# Designing a minibinder against a YkgJ family cysteine cluster protein

Our target is a YkgJ family cysteine cluster protein from Spirochaetales.

Target sequence: METEFYRNGLRFSCVRCSRCCRHEPGYVFLSMDDLKEIARFLGLDISETVDRYCRDVHINGFRRLSLKEKPNFDCIFWENGGCSIYRARPIQCRTYPFWEEYLGDEETWRSLELSCPGVNKGRLYTFEEIEELRRIRREHPPIVL

Starting binder: ELSEKEFEDIEEQAEIRLYFFKKTGDFEDFESFIAYFEEVFEKNGSVDSEEFEKLFEKYADEFYEAFEKSQ

The two are predicted to dock like this:
Amino acid sequence: METEFYRNGLRFSCVRCSRCCRHEPGYVFLSMDDLKEIARFLGLDISETVDRYCRDVHINGFRRLSLKEKPNFDCIFWENGGCSIYRARPIQCRTYPFWEEYLGDEETWRSLELSCPGVNKGRLYTFEEIEELRRIRREHPPIVL
Amino acid sequence: ELSEKEFEDIEEQAEIRLYFFKKTGDFEDFESFIAYFEEVFEKNGSVDSEEFEKLFEKYADEFYEAFEKSQ
């Protein structure tokens, strides 16, 4: 494809359904900058932050650092109906749903409507805004152990 | 040439691996530490820096001490 299907933008708004933070086993992979920001926000050093809130995960031959989950598979920072570190959210959470994995073709993008009611609704994210979110995620890759 | 930010990142990458090694004793974390420092060396060509060598030696010593305590 020589022209991106989202050249005229895509609509999205978070409707606060919390599906991305709850209900199923999942991973929130952290970049080094994410870990630093969470540690700063919580007033902890890196080692304490990792000890309390992170786990290593083996996937497809790679070890990555992820946030822990509660026993019910909620994100460890899901508390009282919201994210307790909202202003320090990892890049993965801040850039959803505009990930390269979902932007490869229109059919993949549309499949997100099954799990996120805000996809294809709400305000228009321009092509330029979407490209910036992709750039931010590319420039801050997850930690690989 | 490594920047101050790059040195901080290297140190923190070593700390994360050391944390898991101290917790589990899994030699994979020491191998990961070695591989990471080799990657930094290769990416930056010959990193001819006393600071880089001291950082490697510092953490190599910490891994060795942790290994001995786990025996």

Every structure and binding outcome here is a computational prediction, and nothing has been measured.

## The binder's first helix

We begin with arginine in place of Lys5, glutamine in place of Asp9 and aspartate in place of Ile16, all in the binder's first helix. The starting design has no reliable pose, so we cannot say what these residues touch. The variant ranks lower. It has no reliable pose either, which leaves the drop unexplained, and we keep the starting design.

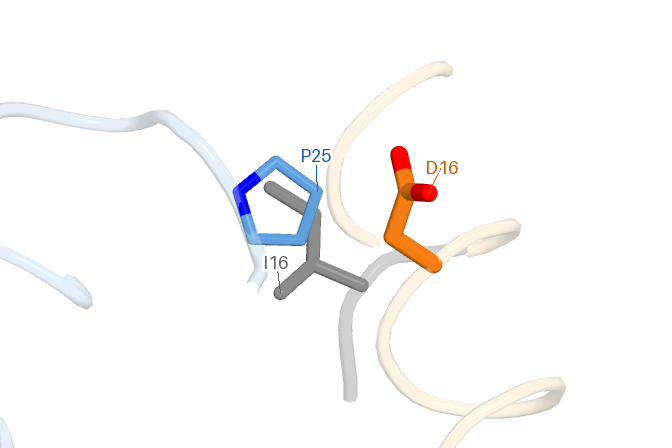
Aspartate in place of Ile16 near target Pro25, with the old binder laid onto the new pose; in close-ups the old side chain is gray, the new one orange and target residues blue. The close-ups each come from a single predicted structure, whose polar contacts are dashed; the discussion ignores those that don't recur across predictions.

Next comes isoleucine in place of the binder's Glu12, again with no known contacts to start from. This is computed to be favorable and becomes the best design so far. A definite pose emerges, with Ile12 against the target's Met32, Lys36 and Ile46. A nonpolar side chain probably suits this greasy patch, which includes the carbon stem of the lysine, better than a carboxylate does.

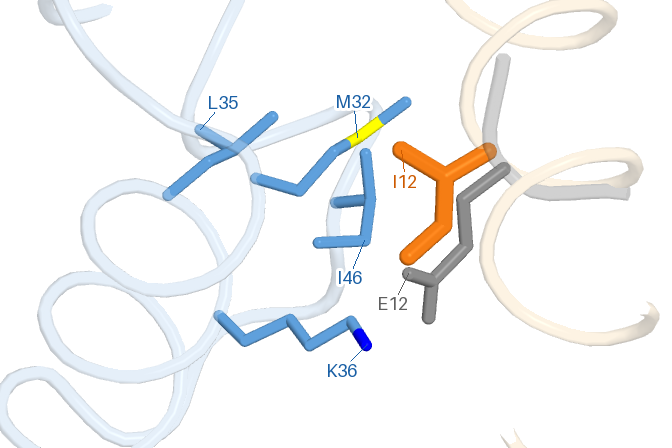
Isoleucine in place of Glu12, with target Met32, Leu35, Lys36 and Ile46.

On that design, we try valine in place of Asp9, tryptophan in place of Gln13 and leucine in place of Glu15. Asp9 and Gln13 both lean on the target's Met32. Asp9 also forms a salt bridge with target Lys36, Gln13 hydrogen-bonds to the backbone of target Val144, and Glu15 grazes target Ile46 and Ser47. The variant ranks far lower and is set aside. Its pose becomes uncertain, perhaps through lost polar contacts or the bulk of tryptophan, but we cannot single out one mutation.

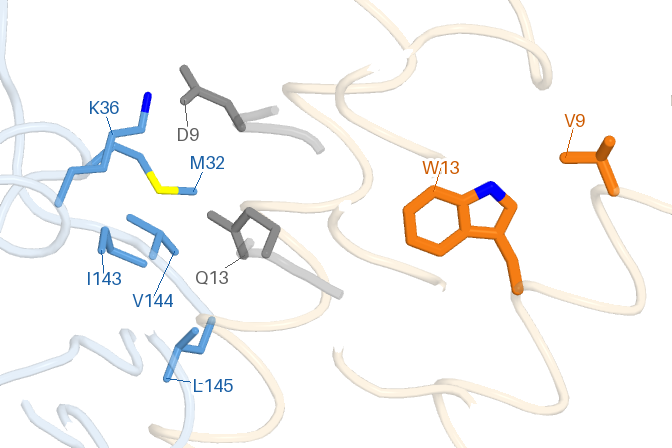
Tryptophan in place of Gln13 and valine in place of Asp9, laid onto the earlier pose, with target Met32, Lys36 and Ile143 to Leu145.

Now take serine in place of Asp9, with tyrosine in place of Glu28 in the second helix. Asp9 meets the target's Met32 and Lys36, while Glu28 only brushes target His58. The pair is computed to be strongly unfavorable, and we leave it. No dependable pose remains, so there are no new contacts to tell us why.

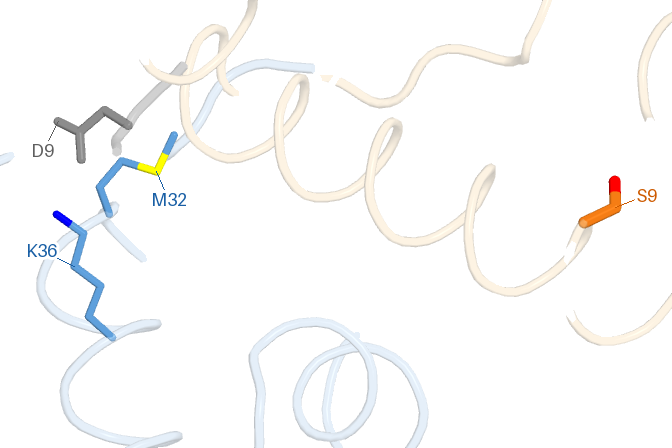
Serine in place of Asp9, laid onto the earlier pose, with target Met32 and Lys36.

We turn to serine in place of Glu1, methionine in place of Gln13 and valine in place of Ile16. Glu1 has no lasting contact, Gln13 meets the target's Met32 and Val144, and Ile16 sits against target Leu35, Leu65 and Leu145. This variant ranks much lower, with its pose again unresolved. The interface may be too fragile at this stage to absorb several changes at once. We stay with the Ile12 design.

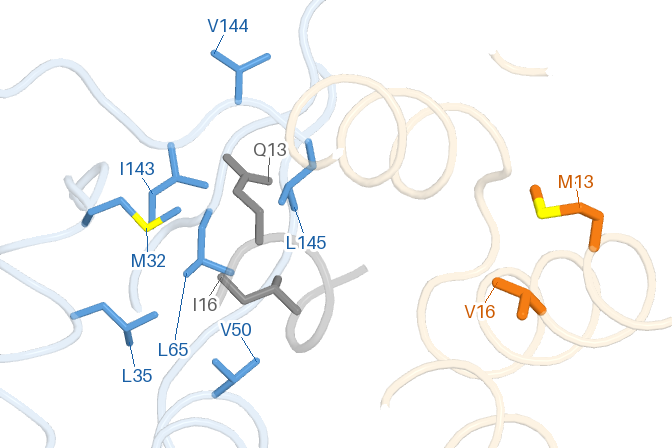
Valine in place of Ile16 and methionine in place of Gln13, laid onto the earlier pose, with target Met32, Leu35, Val50, Leu65 and Ile143 to Leu145.

## Around the target's Ile46, Val50 and Asp56

Consider isoleucine in place of Glu15 and tyrosine in place of Asp29. Glu15 skims the target's Ile46 and Ser47, and Asp29 makes a salt bridge with target Arg63. The variant ranks far higher, and both mutations go forward.

Ile15 now rests against Ile46 and Ser47, while Tyr29 lies against the target's Asp56 and Arg63 and hydrogen-bonds to Asp56. The binder's Glu28 takes over the salt bridge to Arg63, although its Glu8 loses contact with target Lys36. Both new side chains plausibly bury more surface, but we cannot divide the credit.

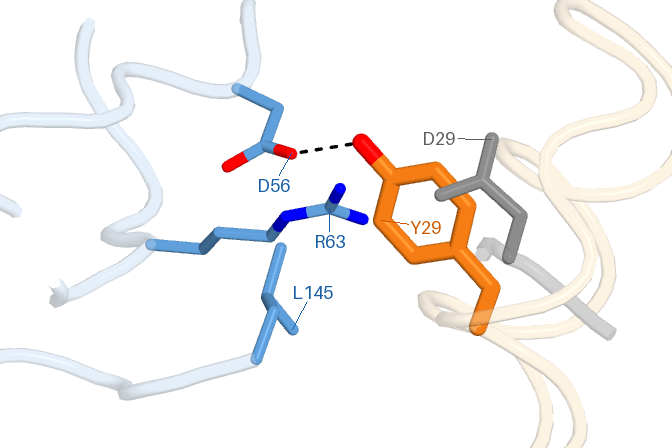
Tyrosine in place of Asp29, with target Asp56, Arg63 and Leu145.

What about leucine in place of Phe20? The binder's ring reaches the target's Val50, Arg55, Asp56, Leu65 and Leu145. This mutation is computed to be highly unfavorable, so phenylalanine stays. Leucine retains only Val50, and the binder's Tyr19 slips from target Val50 and Asp51 toward Ser47. A new hydrogen bond from binder Lys23 to the backbone of target Cys54 does not make up for it. The broad ring seems to fill a space that leucine cannot.

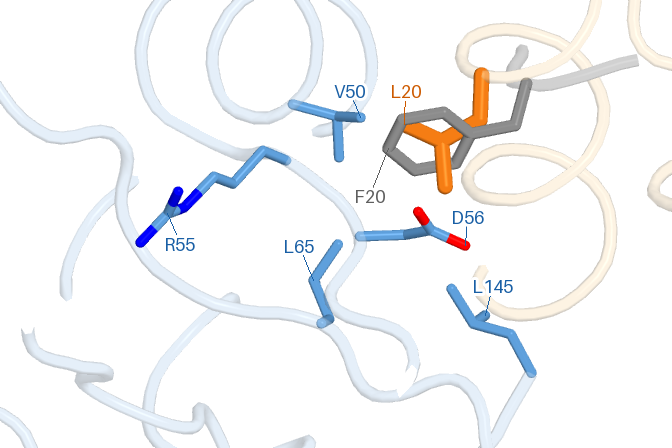
Leucine in place of Phe20, with target Val50, Arg55, Asp56, Leu65 and Leu145.

## Binder position 16 and its neighbors

Here we put glutamate in place of Ile16, which in the best design so far touches the target's Leu35, Leu65, Ile143 and Leu145. The variant ranks far lower and is dropped. Glutamate reaches the same residues except Leu65, so the likely problem is the cost of burying a charge among hydrocarbon side chains.

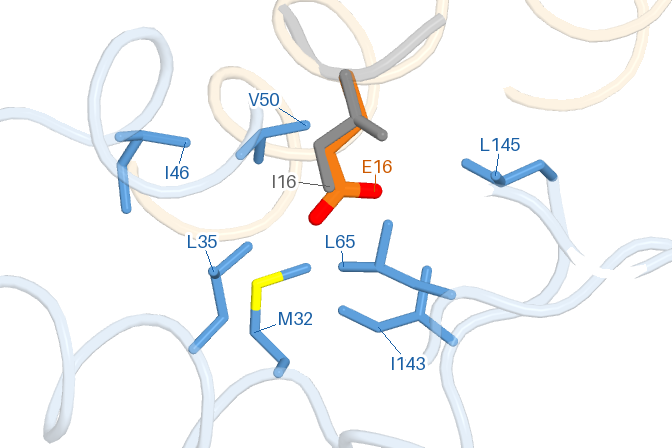
Glutamate in place of Ile16, with target Met32, Leu35, Ile46, Val50, Leu65, Ile143 and Leu145.

At the same site, we try leucine in place of Ile16, starting from those same contacts. The ranking is essentially unchanged, and isoleucine remains. Leucine trades the target's Leu65 for Val50, while binder Ile15 loses its contact with target Ile46. The pocket appears to accept either shape of nonpolar side chain.

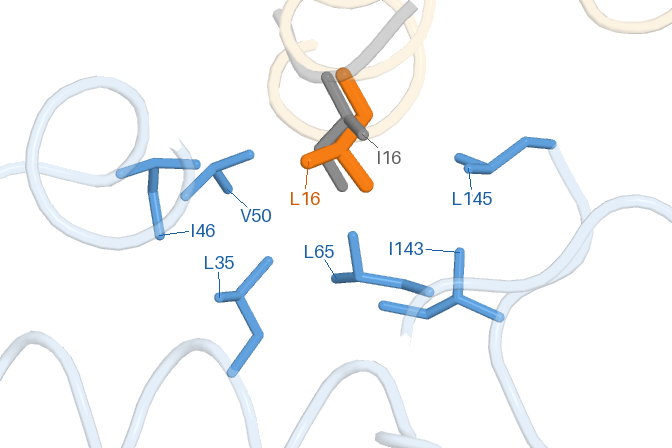
Leucine in place of Ile16, with target Leu35, Ile46, Val50, Leu65, Ile143 and Leu145.

Another variant has arginine in place of Lys5, tyrosine in place of Gln13 and alanine in place of Tyr19. Lys5 pairs with the target's Asp33 but lies near the like charge of target Lys36. Gln13 touches target Met32, and Tyr19 covers target Val50 and Asp51, hydrogen-bonding to the latter.

Together these are computed to be about neutral, and none is kept. Arg5 behaves like the lysine, Tyr13 adds target Ile143, and binder Glu8 returns to Lys36, but Ala19 hardly reaches its partners. Gains and losses may cancel, or each may simply be small.

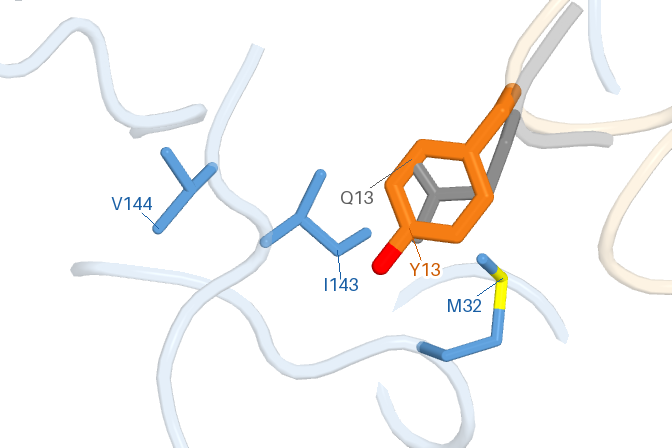
Tyrosine in place of Gln13, with target Met32, Ile143 and Val144.

We then combine lysine in place of Ile16 with glutamate in place of Arg17. Ile16 occupies its nonpolar pocket, while Arg17 hydrogen-bonds to the backbone of the target's Val144 and lies along target Leu145. The result ranks far lower and is not carried forward. The pose can no longer be trusted. Lysine would bring charge into the pocket, and glutamate cannot donate a hydrogen bond as arginine does, so either could be responsible.

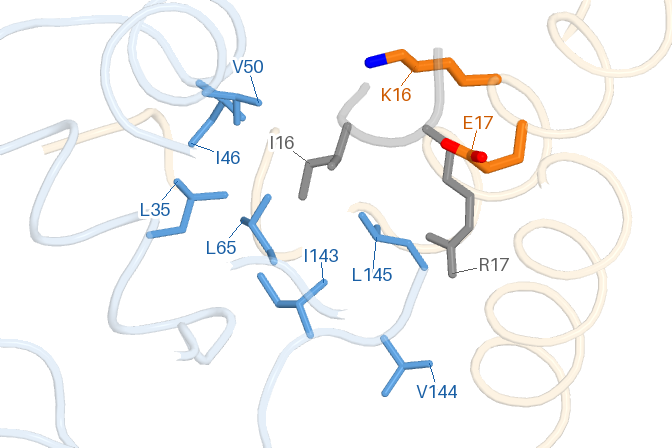
Lysine in place of Ile16 and glutamate in place of Arg17, laid onto the earlier pose, with target Leu35, Ile46, Val50, Leu65 and Ile143 to Leu145.

## Around the target's Met32 and Leu145

Now we take methionine in place of Gln13, tyrosine in place of Glu28 and lysine in place of Tyr64. Gln13 rests on the target's Met32, Glu28 pairs with target Arg63, and Tyr64, in the third helix, has no stable contact. The combination is computed to be favorable, giving us a new best design so far.

Met13 spans target Met32 and Ile143, while Tyr28 lies against target Arg63 and Leu145 and hydrogen-bonds to the Leu145 backbone. Lys64 stays clear of the target. Elsewhere, binder Glu8 regains target Lys36 and binder Ile16 loses Ile143. The added packing is a plausible cause, though no mutation is isolated. Met13 and Tyr28 each appeared earlier in variants that ranked much lower, so the surrounding sequence seems to matter.

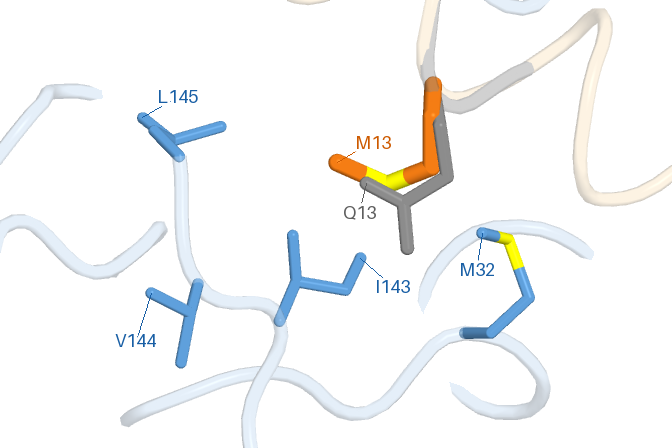
Methionine in place of Gln13, with target Met32, Ile143, Val144 and Leu145.

From there, we try serine in place of Lys5 and valine in place of Ile16. Lys5 is close to the target's positive Lys36, and Ile16 contacts target Leu35, Leu65 and Leu145. The variant ranks about level, so we keep neither. Serine removes the like-charge pairing, binder Glu8 comes off Lys36, and valine touches the pocket only lightly. None of this appears to matter much overall.

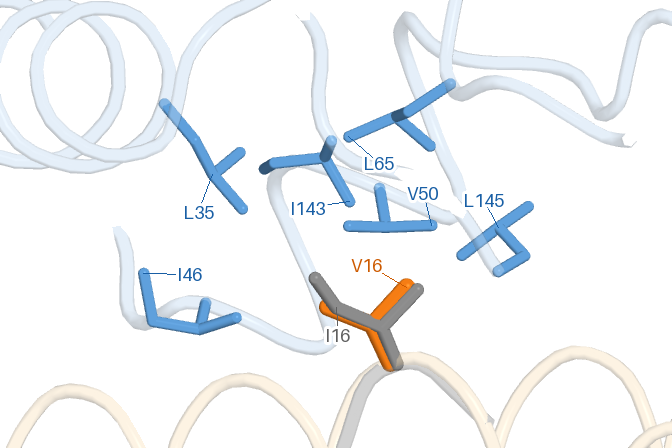
Valine in place of Ile16, with target Leu35, Ile46, Val50, Leu65, Ile143 and Leu145.

Take serine in place of Asp9 by itself, where the aspartate touches the target's Met32 and forms the salt bridge with target Lys36. This is computed to make little difference, and Asp9 stays. Serine keeps the Met32 contact and loses the salt bridge, while binder Lys5 moves away from Lys36. That bridge seems dispensable in this design, perhaps because water competes for it.

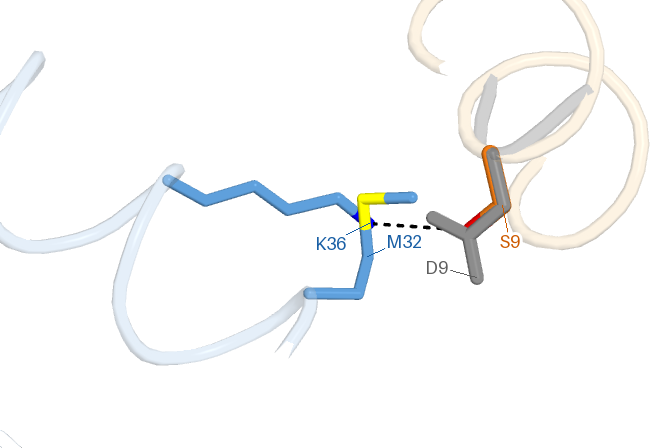
Serine in place of Asp9, with target Met32 and Lys36.

## The target's leucine pocket and the binder's second helix

We also examine valine in place of Ile16 alone, at the site lined by the target's Leu35, Leu65 and Leu145. The ranking holds roughly steady, and we retain isoleucine. Valine makes only light contact with those leucines and with target Ile46 and Val50. Staying nonpolar apparently matters more here than a snug fit.

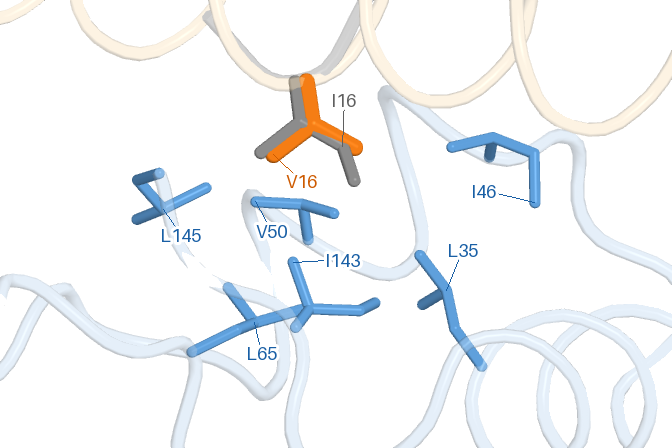
Valine alone in place of Ile16, with target Leu35, Ile46, Val50, Leu65, Ile143 and Leu145.

In the second helix, we put leucine in place of Phe41, which makes no persistent contact with the target. The mutation is computed to be roughly neutral and is not adopted. Leucine stays off the target too, which probably explains why this swap matters so much less than the same one at binder position 20.

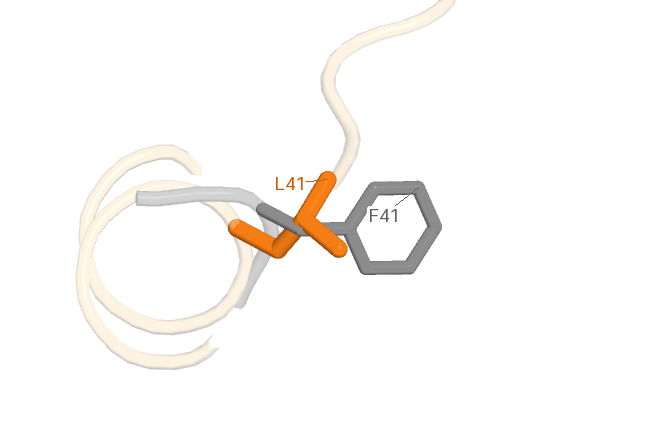
Leucine in place of Phe41, with no target residue close enough to draw.

Now we combine serine in place of Asp9, valine in place of Ile16 and leucine in place of Phe41. Asp9 meets the target's Met32 and Lys36, Ile16 meets the target leucines, and Phe41 has no regular partner. The variant ranks about the same, leaving the best design so far in place. Ser9 keeps Met32, Val16 sits loosely, Leu41 stays away, and binder Lys5 and Glu8 both leave Lys36. The remaining interface seems able to absorb these losses together.

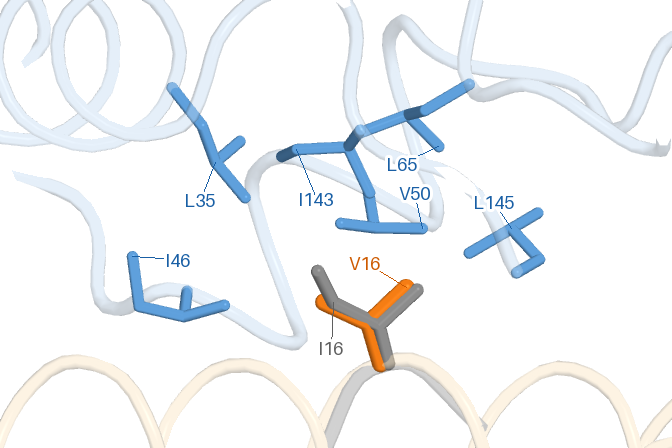
Valine in place of Ile16 in the combined variant, with target Leu35, Ile46, Val50, Leu65, Ile143 and Leu145.

We try serine in place of Ile16, again starting from contacts with the target's Leu35, Leu65 and Leu145. This ranks lower, so isoleucine stays. Serine only grazes the pocket and loses Leu65, although binder Lys5 gains a salt bridge with target Asp33. Valine also fits loosely without a penalty in this design, so serine is probably too polar, too small or both.

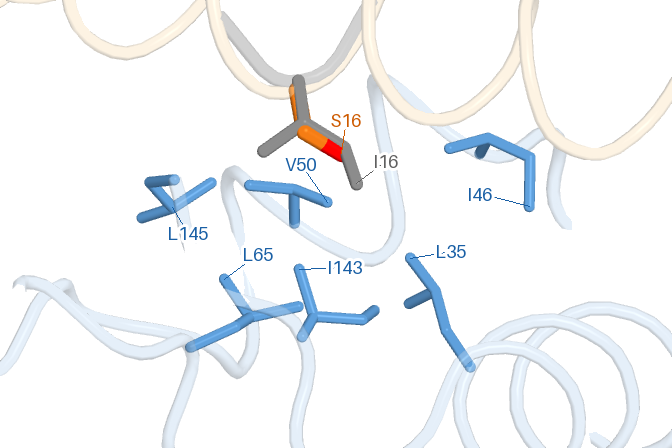
Serine in place of Ile16, with target Leu35, Ile46, Val50, Leu65, Ile143 and Leu145.

## What the target wants from a binder

The best design overall carries Ile12, Met13, Ile15, Tyr28, Tyr29 and Lys64. It ranks far higher than the start and has a confidently predicted interface.

Final binder: ELSEKEFEDIEIMAIIRLYFFKKTGDFYYFESFIAYFEEVFEKNGSVDSEEFEKLFEKYADEFKEAFEKSQ

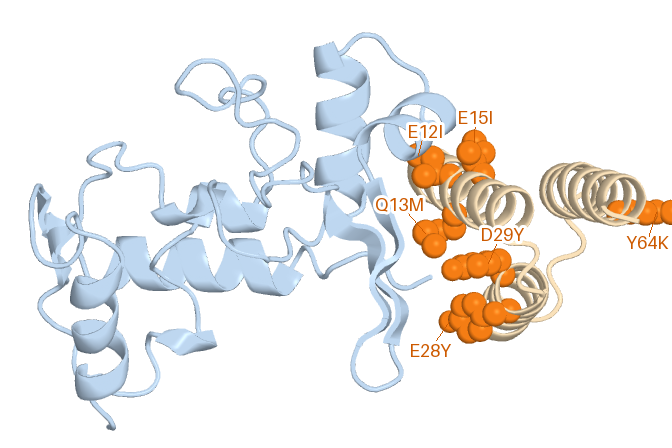
The final complex, with the target pale blue, the binder pale orange and side chains that differ from the start as orange spheres.

The predictions favor a nonpolar face on the binder's first helix. The clearest cases are isoleucine at position 12 against the target's Met32, Lys36 and Ile46, phenylalanine at 20 reaching from target Val50 to Leu145, and isoleucine, leucine or valine at 16 among the target's leucines.

Around that core, they favor binder Met13 by target Met32 and Ile143, binder Ile15 by target Ile46, and tyrosines at 28 and 29 that pack around target Arg63 while hydrogen-bonding to Leu145 and Asp56. These arrived in groups, so their individual worth is uncertain. The same caution applies to binder Arg17, whose modeled hydrogen bond to target Val144 is never tested alone.

Binder positions 5, 9 and 41 look forgiving once the core is established. What the predictions advise against is a charged or small polar side chain at position 16, a return to glutamate at 12, or shrinking Phe20 to leucine.